Side-chain substitutions in an antibody Fv against an ArsR family regulator

The target is an ArsR family transcriptional regulator from Aeromonadales. The site spans several helices, the loops beside them and a small patch of strand.

Target sequence: MNTLNIEEYTKIFSALGHPIRLNIACGLYRNGKCNVNTMSERLNISQALVSQHVKILKEAGIIEGKREGNIIWYSISSEKTKKLLSCVDLNLCNCK

Starting Fv: VH: EVQLVESGAEVKKPGSSVKVSCKASGDSFSESAFSWVRQAPGQGLEWMGGIDLIYDTTNYAQKFQGRVTITADESTSTAYMELSSLRSEDTAVYYCARRVLLWGSPSNSAPKNHVWGQGTTVTVSS VL: QSALTQPASVSGSLGQSVTISCTGSSSNDLSDYIVSWYQQHPGKAPNLMIYDTKRPSGVSNRFSGSKSGNTASLTISGLQAEDEADYYCSSGAIFGKIVFGGGTKLTVL

Folding the sequences together gives this model.
């Protein structure tokens, strides 16, 4: 039986309802795992600001981090988020 | 070593369009972000827009929104900038710039592959 | 005009130090963005000198960058004749955009 998830989807949409967080989530969905340094350089924002937004995505259950050596690699861990990104025609997710 | 080769100088009439190419050498084209920056004679650097091939996004400076189109062709490793409805004020040198992110430890966070093309002079005159 | 404010010119004597400032706007707080510094000699493409307070490989250690709040600074120590050039700061901006300062002409006396 599927869980009635209005509250869960509201949390997901709230976490994705920011340009930086949506960009991070779409990038991870499209291109796979990434680290803070790469996100910072690609988005032209400070690593401190990236870390703040990554924390929000992680606390929302959208992404998870795995340490490999000295680097933490983040990836989408939410199947609901993957389904949302695949079902919604977002310009950020419609890659060439 | 990464190099960018821009297309040759152009002389254009007002009202026309110009499309400047930027061919990248080396590997990792799809892991690049490209910016287009122009410089009118005696003036400063002005960012026009860019394309991030990692996140598949384009962004344009508000001043150029509606007149500029930035694209990339992975098969030829070439980025493009097209500026339409040219005016004499668009006379400038047009630079492409490329970043390739190196994957690795945090100690390698300073970017190594921020390279610029030598510029394409576009002259708009009647 | 520019979203980032730089002095129009600065000067220093051979062997001395100069500092060039770059201040963001209310809409572009530099504490939130990567700030880069570029050197441009006449007729040449810009060269990256400082990226987010870090010096790229091959750039002289006489060049250093710092950022405090809404102000970034480029410091050039031990001034040499070849340091005479235009210097630009750039910053990230909202929605992944980039902005440049108006540029600073450095004269070496």
């Amino acid at each position: 039986m599927n869980t009635l998830n209005i509250e869960e989807y509201t949390k997901i949409f709230s976490a994705l309802g920011h340009p930086i967080r949506l960009n991070i989530a779409c990038g991870l969905y499209r291109n796979g795992k990434c680290n803070v340094n790469t996100m910072s350089e690609r988005l032209n924002i400070s690593q401190a600001l990236v870390s703040q937004h990554v924390k929000i995505l992680k606390e929302a259950g959208i992404i998870e981090g795995k340490r490999e050596g000295n680097i933490i690699w983040y990836s989408i861990s939410s199947e609901k988020t993957k389904k949302l990104l695949s079902c919604v025609d977002l310009n950020l997710c419609n890659c060439k | 070593e990464v190099q960018l080769v821009e297309s040759g100088a152009e002389v254009k009439k007002p009202g026309s369009s110009v499309k400047v190419s930027c061919k990248a050498s080396g590997d990792s084209f799809s892991e690049s972000a490209f910016s287009w920056v122009r410089q009118a004679p005696g003036q400063g650097l002005e960012w026009m827009g860019g394309i991030d091939l990692i996140y598949d996004t384009t962004n344009y400076a508000q001043k150029f929104q509606g007149r500029v189109t930035i694209t990339a062709d992975e098969s030829t490793s070439t980025a493009y900038m097209e500026l339409s409805s040219l005016r004499s004020e668009d006379t400038a040198v047009y630079y492409c710039a490329r970043r390739v992110l190196l994957w690795g430890s945090p100690s390698n966070s300073a970017p190594k592959n921020h390279v610029w093309g030598q510029g394409t002079t576009v002259t708009v005159s009647s | 005009q520019s979203a980032l404010t730089q002095p129009a010119s600065v000067s220093g004597s051979l062997g001395q130090s100069v500092t060039i400032s770059c201040t963001g706007s209310s809409s572009n707080d530099l504490s939130d963005y990567i700030v880069s510094w570029y050197q441009q000699h006449p007729g040449k493409a810009p060269n990256l000198m400082i990226y987010d307070t870090k010096r790229p490989s091959g750039v002289s250690n006489r060049f250093s960058g710092s950022k405090s709040g809404n102000t970034a600074s480029l410091t050039i120590s031990g001034l040499q004749a070849e340091d005479e050039a235009d210097y630009y700061c750039s910053s990230g901006a909202i929605f992944g955009k980039i902005v440049f300062g108006g540029g600073t002409k450095l004269t070496v006396l």

Nothing here is measured in a laboratory: structures and outcomes alike are computed. Binder residues carry H: for the heavy chain or L: for the light chain, target residues have no prefix, and numbering is sequential along each chain. Each variant is made from, and compared with, the best design so far, called the incumbent.

L:G92, in CDR-L3, only grazes N44. What is the predicted effect of L:G92L on binding? Negative, so the starting design stays. The variant has no reliable modelled pose, but leucine may need room that this position lacks.

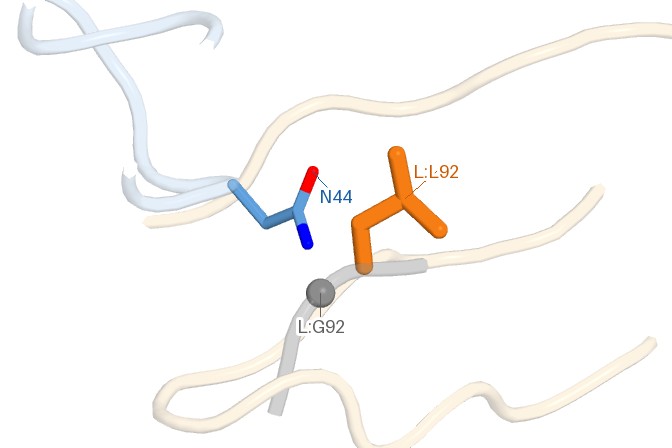
L:G92L near N44, with the old side chain in gray, the new one in orange and the target in blue. Only one of the repeated predictions is pictured each time, with dashes for its possible hydrogen bonds; only those that persist from model to model count as bonds in the text.

H:Y55, in CDR-H2, rests against G27 and R42. Is binding predicted to be tighter or looser after H:Y55W? Neither, really, and tyrosine stays. Tryptophan keeps both contacts and also reaches I24 and C34, so covering more surface here does not seem to help by itself.

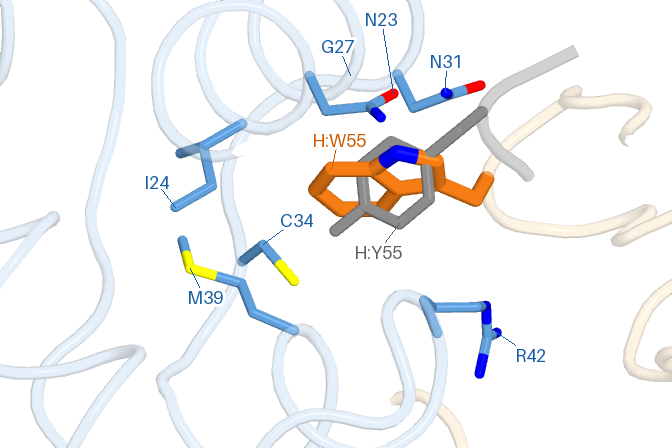
H:Y55W with target residues including I24, G27, C34 and R42.

H:I51, in CDR-H2, makes no lasting contact with the target. Would H:I51V be preferred over the incumbent? No; neither is predicted to bind better. Valine makes no lasting contact either, and trimming a methyl group here probably leaves the interface alone.

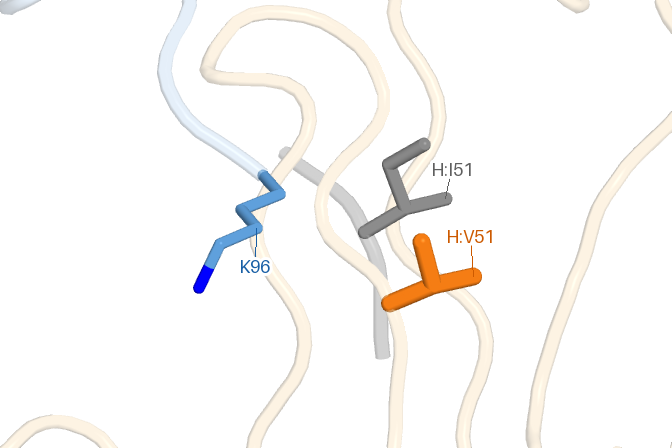
H:I51V with target residue K96.

Back in CDR-L3, L:G92 lies just within reach of N44. Does L:G92P affect modelled binding? It seems to: binding weakens, and glycine stays. No dependable pose emerges. Since leucine also loses, the position may need either glycine's small size or its backbone freedom.

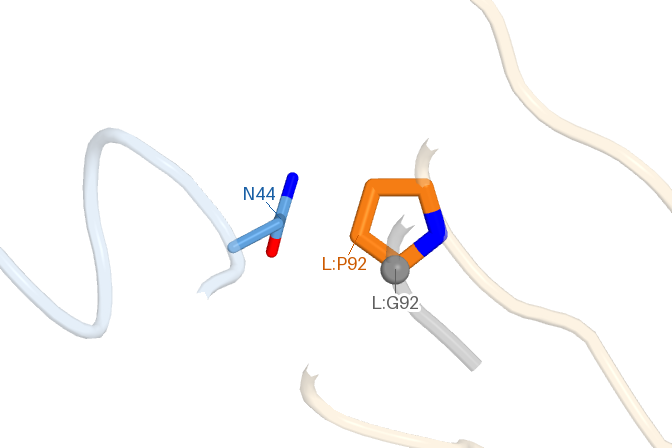
L:G92P with target residue N44.

H:L101, in CDR-H3, lies against T38 and R42. Does H:L101I raise, lower or preserve predicted binding? It raises it, and this variant becomes the incumbent. Isoleucine contacts E41 and R42, with a backbone hydrogen bond to R42. Backbone hydrogen bonds also appear from H:S32 to R42 and from H:S105 to N35. Branching closer to the backbone may steady the loop in a shape that suits this helix.

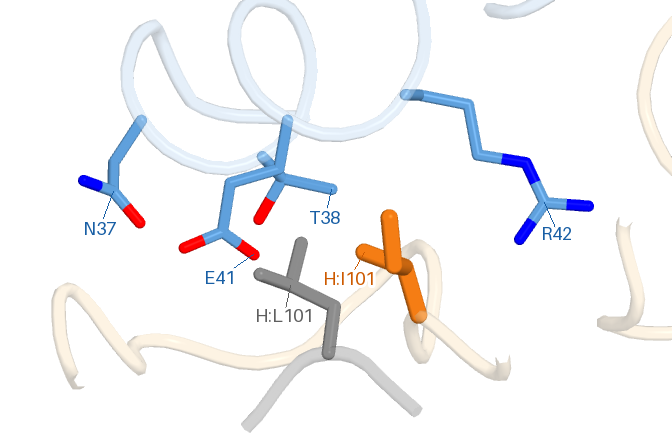
H:L101I with N37, T38, E41 and R42 of the target.

Its neighbour H:L102 only brushes T38. Is H:L102N expected to favour binding or disfavour it? To disfavour it, so leucine stays. Asparagine finds no steady partner, H:E31 and H:S32 lose their backbone hydrogen bonds to R42, and H:Y55 loses a contact with N23. The leucine may support the surrounding loops despite touching so little of the target.

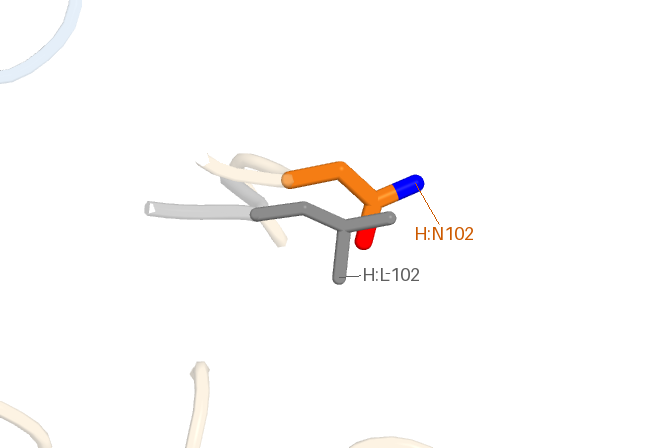
H:L102N, with the old binder laid onto the new pose and no target residue close enough to draw.

H:S32, in CDR-H1, makes a backbone hydrogen bond to R42. What is the computed effect of H:S32K on binding? Negative, and serine is kept. Lysine holds no steady contact. H:W103 gains a contact with R42, but the H:E31 bond to R42 and the H:Y55 contact with N23 disappear. A long, positive side chain probably sits poorly near the target's arginine.

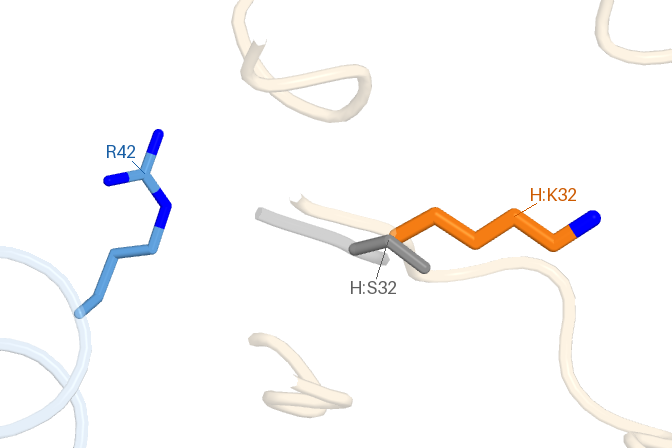
H:S32K with target residue R42.

L:I34, in CDR-L1, pairs backbone to backbone with N44 and leans on that residue and I45. Tighter or looser predicted binding after L:I34E? Far looser, so isoleucine stays. The complex cannot be modelled with confidence, though the cost of partly burying a charge is a plausible cause.

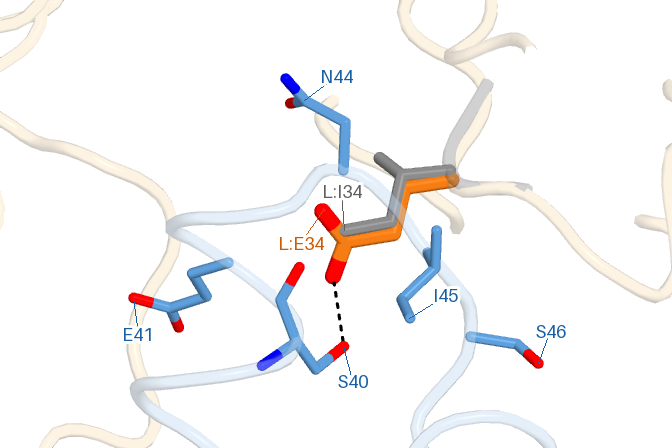
L:I34E with S40, E41, N44, I45 and S46 of the target.

H:P106, in CDR-H3, sits on the strand residue W73. Would H:P106T be preferred over the incumbent for engaging the target? No; their predicted binding is about the same. Threonine touches both I71 and W73, H:W103 gains a hydrogen bond to the N31 backbone, and L:S31 gains a backbone hydrogen bond to S46. These additions may merely offset the loss of proline's rigidity.

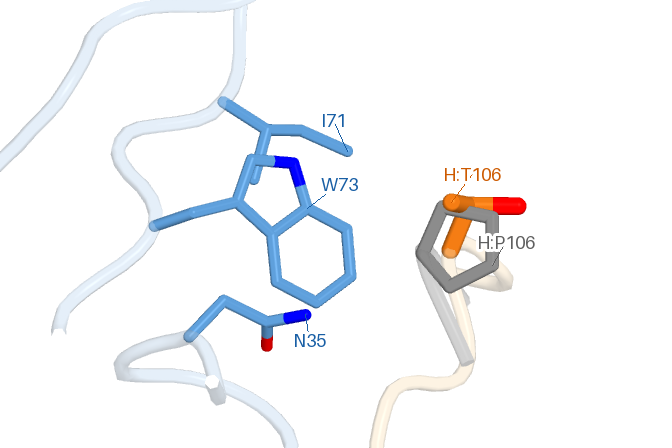
H:P106T with target residues N35, I71 and W73.

L:I34 still contacts N44 and I45. Does L:I34Y change how well the Fv is predicted to bind? It seems to: binding weakens, and the incumbent stands. Tyrosine keeps the backbone pairing and spreads over S40, E41, N44, I45 and S46, while H:R99 gains a hydrogen bond to the R42 backbone. These contacts do not explain the loss, although the ring may be too bulky to fit comfortably.

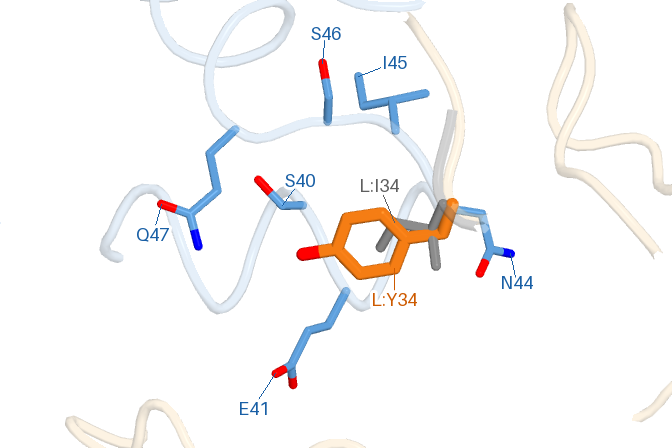
L:I34Y with target residues including S40, E41, N44, I45 and S46.

H:W103, in CDR-H3, nestles among G27, L28, N31 and C34 and hydrogen bonds to the backbone of G32 and K33. Does H:W103L raise, lower or preserve modelled binding? It lowers it sharply, so tryptophan stays. No trustworthy pose remains. Leucine has neither the broad ring nor its hydrogen bond donor, which suggests that hydrophobicity alone is not enough here.

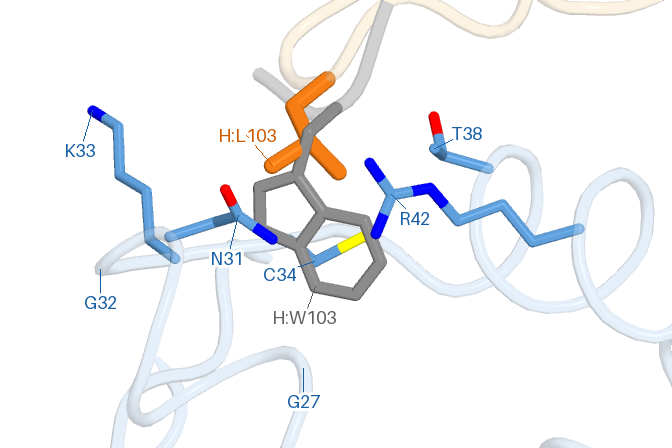
H:W103L with target residues including G27, N31, G32, K33 and C34.

H:R99, in CDR-H3, hydrogen bonds to the backbone of E41. Does H:R99K favour or disfavour predicted binding? It favours it, and the incumbent is now H:L101I+H:R99K. Lysine keeps that bond and adds one to N44, as arginine did in the starting design, while H:W103 gains contact with R42. The compact amine may fit between E41 and N44 more easily than arginine's wide tip.

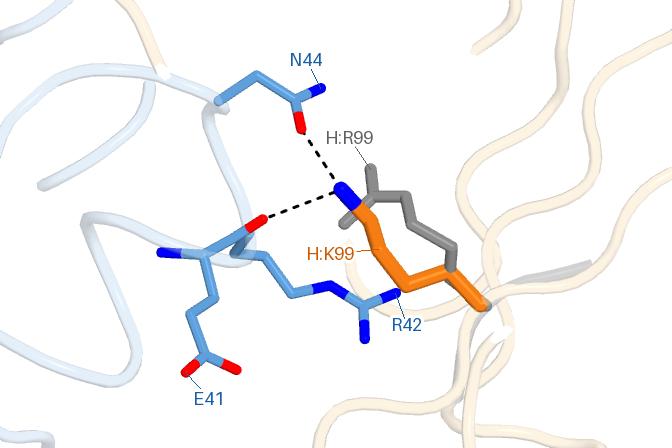
H:R99K with target residues E41, R42 and N44.

In this incumbent, L:I34 touches N44 and pairs with its backbone. What is the expected effect of L:I34S on binding? Negative, so isoleucine remains. Serine keeps both interactions, leaving no obvious cause among the contacts. Taken with glutamate and tyrosine, it suggests a preference for a medium-sized nonpolar side chain.

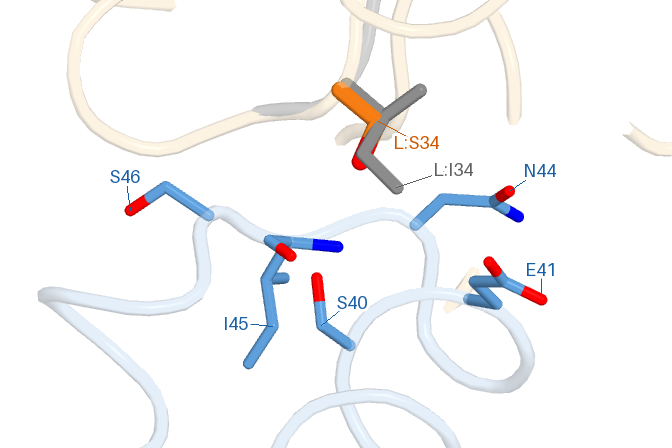
L:I34S with S40, E41, N44, I45 and S46 of the target.

H:I54, in CDR-H2, lies against N31 and R42 and makes a backbone hydrogen bond to N31. Is modelled binding tighter or looser after H:I54Y? Much looser, and the incumbent is unchanged. Tyrosine contacts G27, N31 and R42 and hydrogen bonds to N31 and the G27 backbone. H:W103, however, loses G27, L28 and its bond to G32, while picking up K33. The two rings probably compete for the same space.

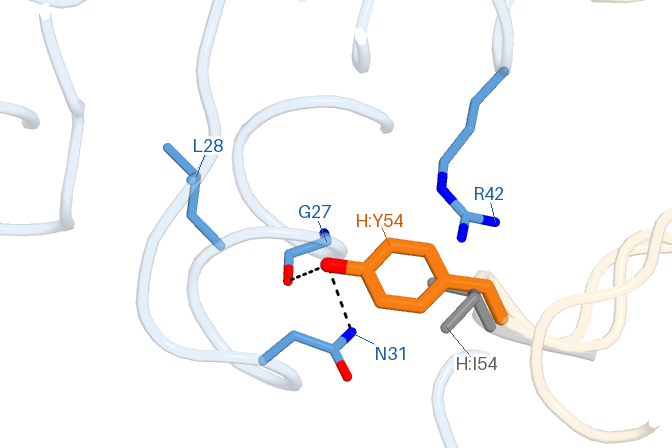
H:I54Y with target residues G27, L28, N31 and R42.

With H:K99 now in place, H:S32 still makes its backbone hydrogen bond to R42. Would H:S32K be preferred over this incumbent? No, the incumbent is predicted to bind far better. This time the variant cannot be placed reliably on the target. Losses in both backgrounds support the idea that lysine's size or charge is unwelcome near R42.

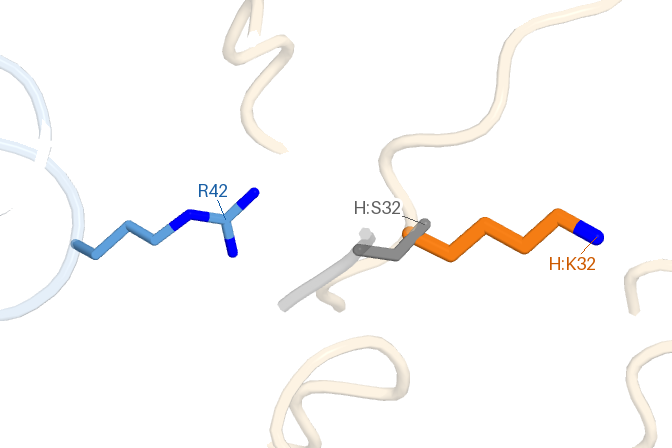
H:S32K with R42 of the target.

H:G104, in CDR-H3, skims K33 and W73. Does H:G104Y affect computed binding? It appears to: binding weakens, and glycine is retained. Tyrosine makes only glancing contact with I71 and W73, and H:N108 loses a hydrogen bond to T38. The ring may disturb the loop while offering little packing in return.

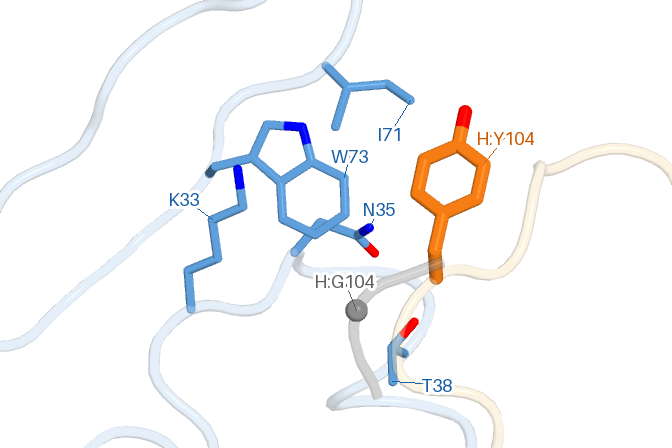
H:G104Y with K33, N35, T38, I71 and W73 of the target.

H:Y55 now touches N23, G27, R42 and L43. Does H:Y55L raise, lower or preserve predicted binding? It raises it, and the substitution is kept. Leucine contacts only R42, and L:S31 gains a backbone hydrogen bond to S46. The contacts alone hardly explain the gain. As tryptophan brings no benefit, a ring seems unnecessary, and a smaller side chain may let the Fv settle better.

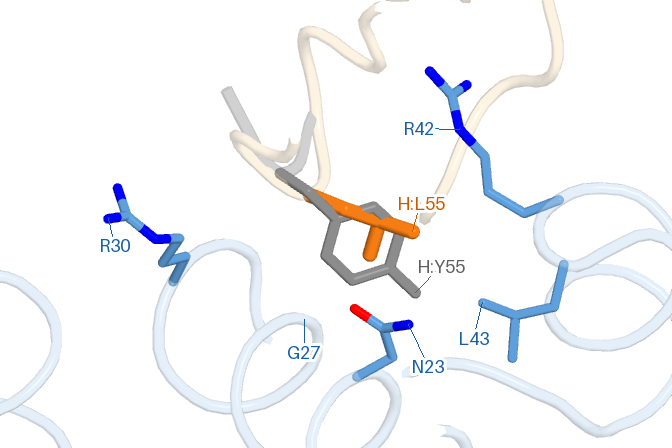
H:Y55L with N23, G27, R30, R42 and L43 of the target.

The best design overall is H:L101I+H:R99K+H:Y55L. It is predicted to bind far better than the start, and its interface is modelled with moderate confidence.

Final Fv: VH: EVQLVESGAEVKKPGSSVKVSCKASGDSFSESAFSWVRQAPGQGLEWMGGIDLILDTTNYAQKFQGRVTITADESTSTAYMELSSLRSEDTAVYYCARKVILWGSPSNSAPKNHVWGQGTTVTVSS VL: QSALTQPASVSGSLGQSVTISCTGSSSNDLSDYIVSWYQQHPGKAPNLMIYDTKRPSGVSNRFSGSKSGNTASLTISGLQAEDEADYYCSSGAIFGKIVFGGGTKLTVL

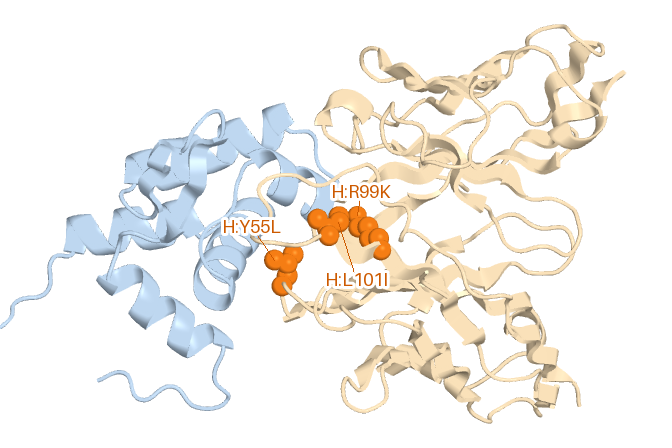
The whole final complex, with the target in pale blue, the binder in pale orange and the side chains that differ from the start as orange spheres.

The predictions favour a binder that surrounds R42. Aliphatic side chains at H:I54, H:L55 and H:I101 lie against it, H:D52 forms a salt bridge with it, and H:E31 and H:S32 add backbone hydrogen bonds. They also favour tryptophan at H:103 against the stretch from G27 to C34, lysine at H:99 between E41 and N44, and isoleucine at L:34 beside N44. Further contacts, untested by substitution, include the H:D56 salt bridge to R30, the L:D32 backbone pairing with S46, and L:I94 and L:F95 against P19.

Around this core, the predictions favour keeping glycine at L:92 and H:104 and leucine at H:102, however little these touch the target. They argue against lysine at H:32, a ring at H:54 that could crowd the tryptophan, and charged, small polar or bulky replacements at L:34. On this target, a side chain that reaches more residues is often no better in predicted binding than a compact one.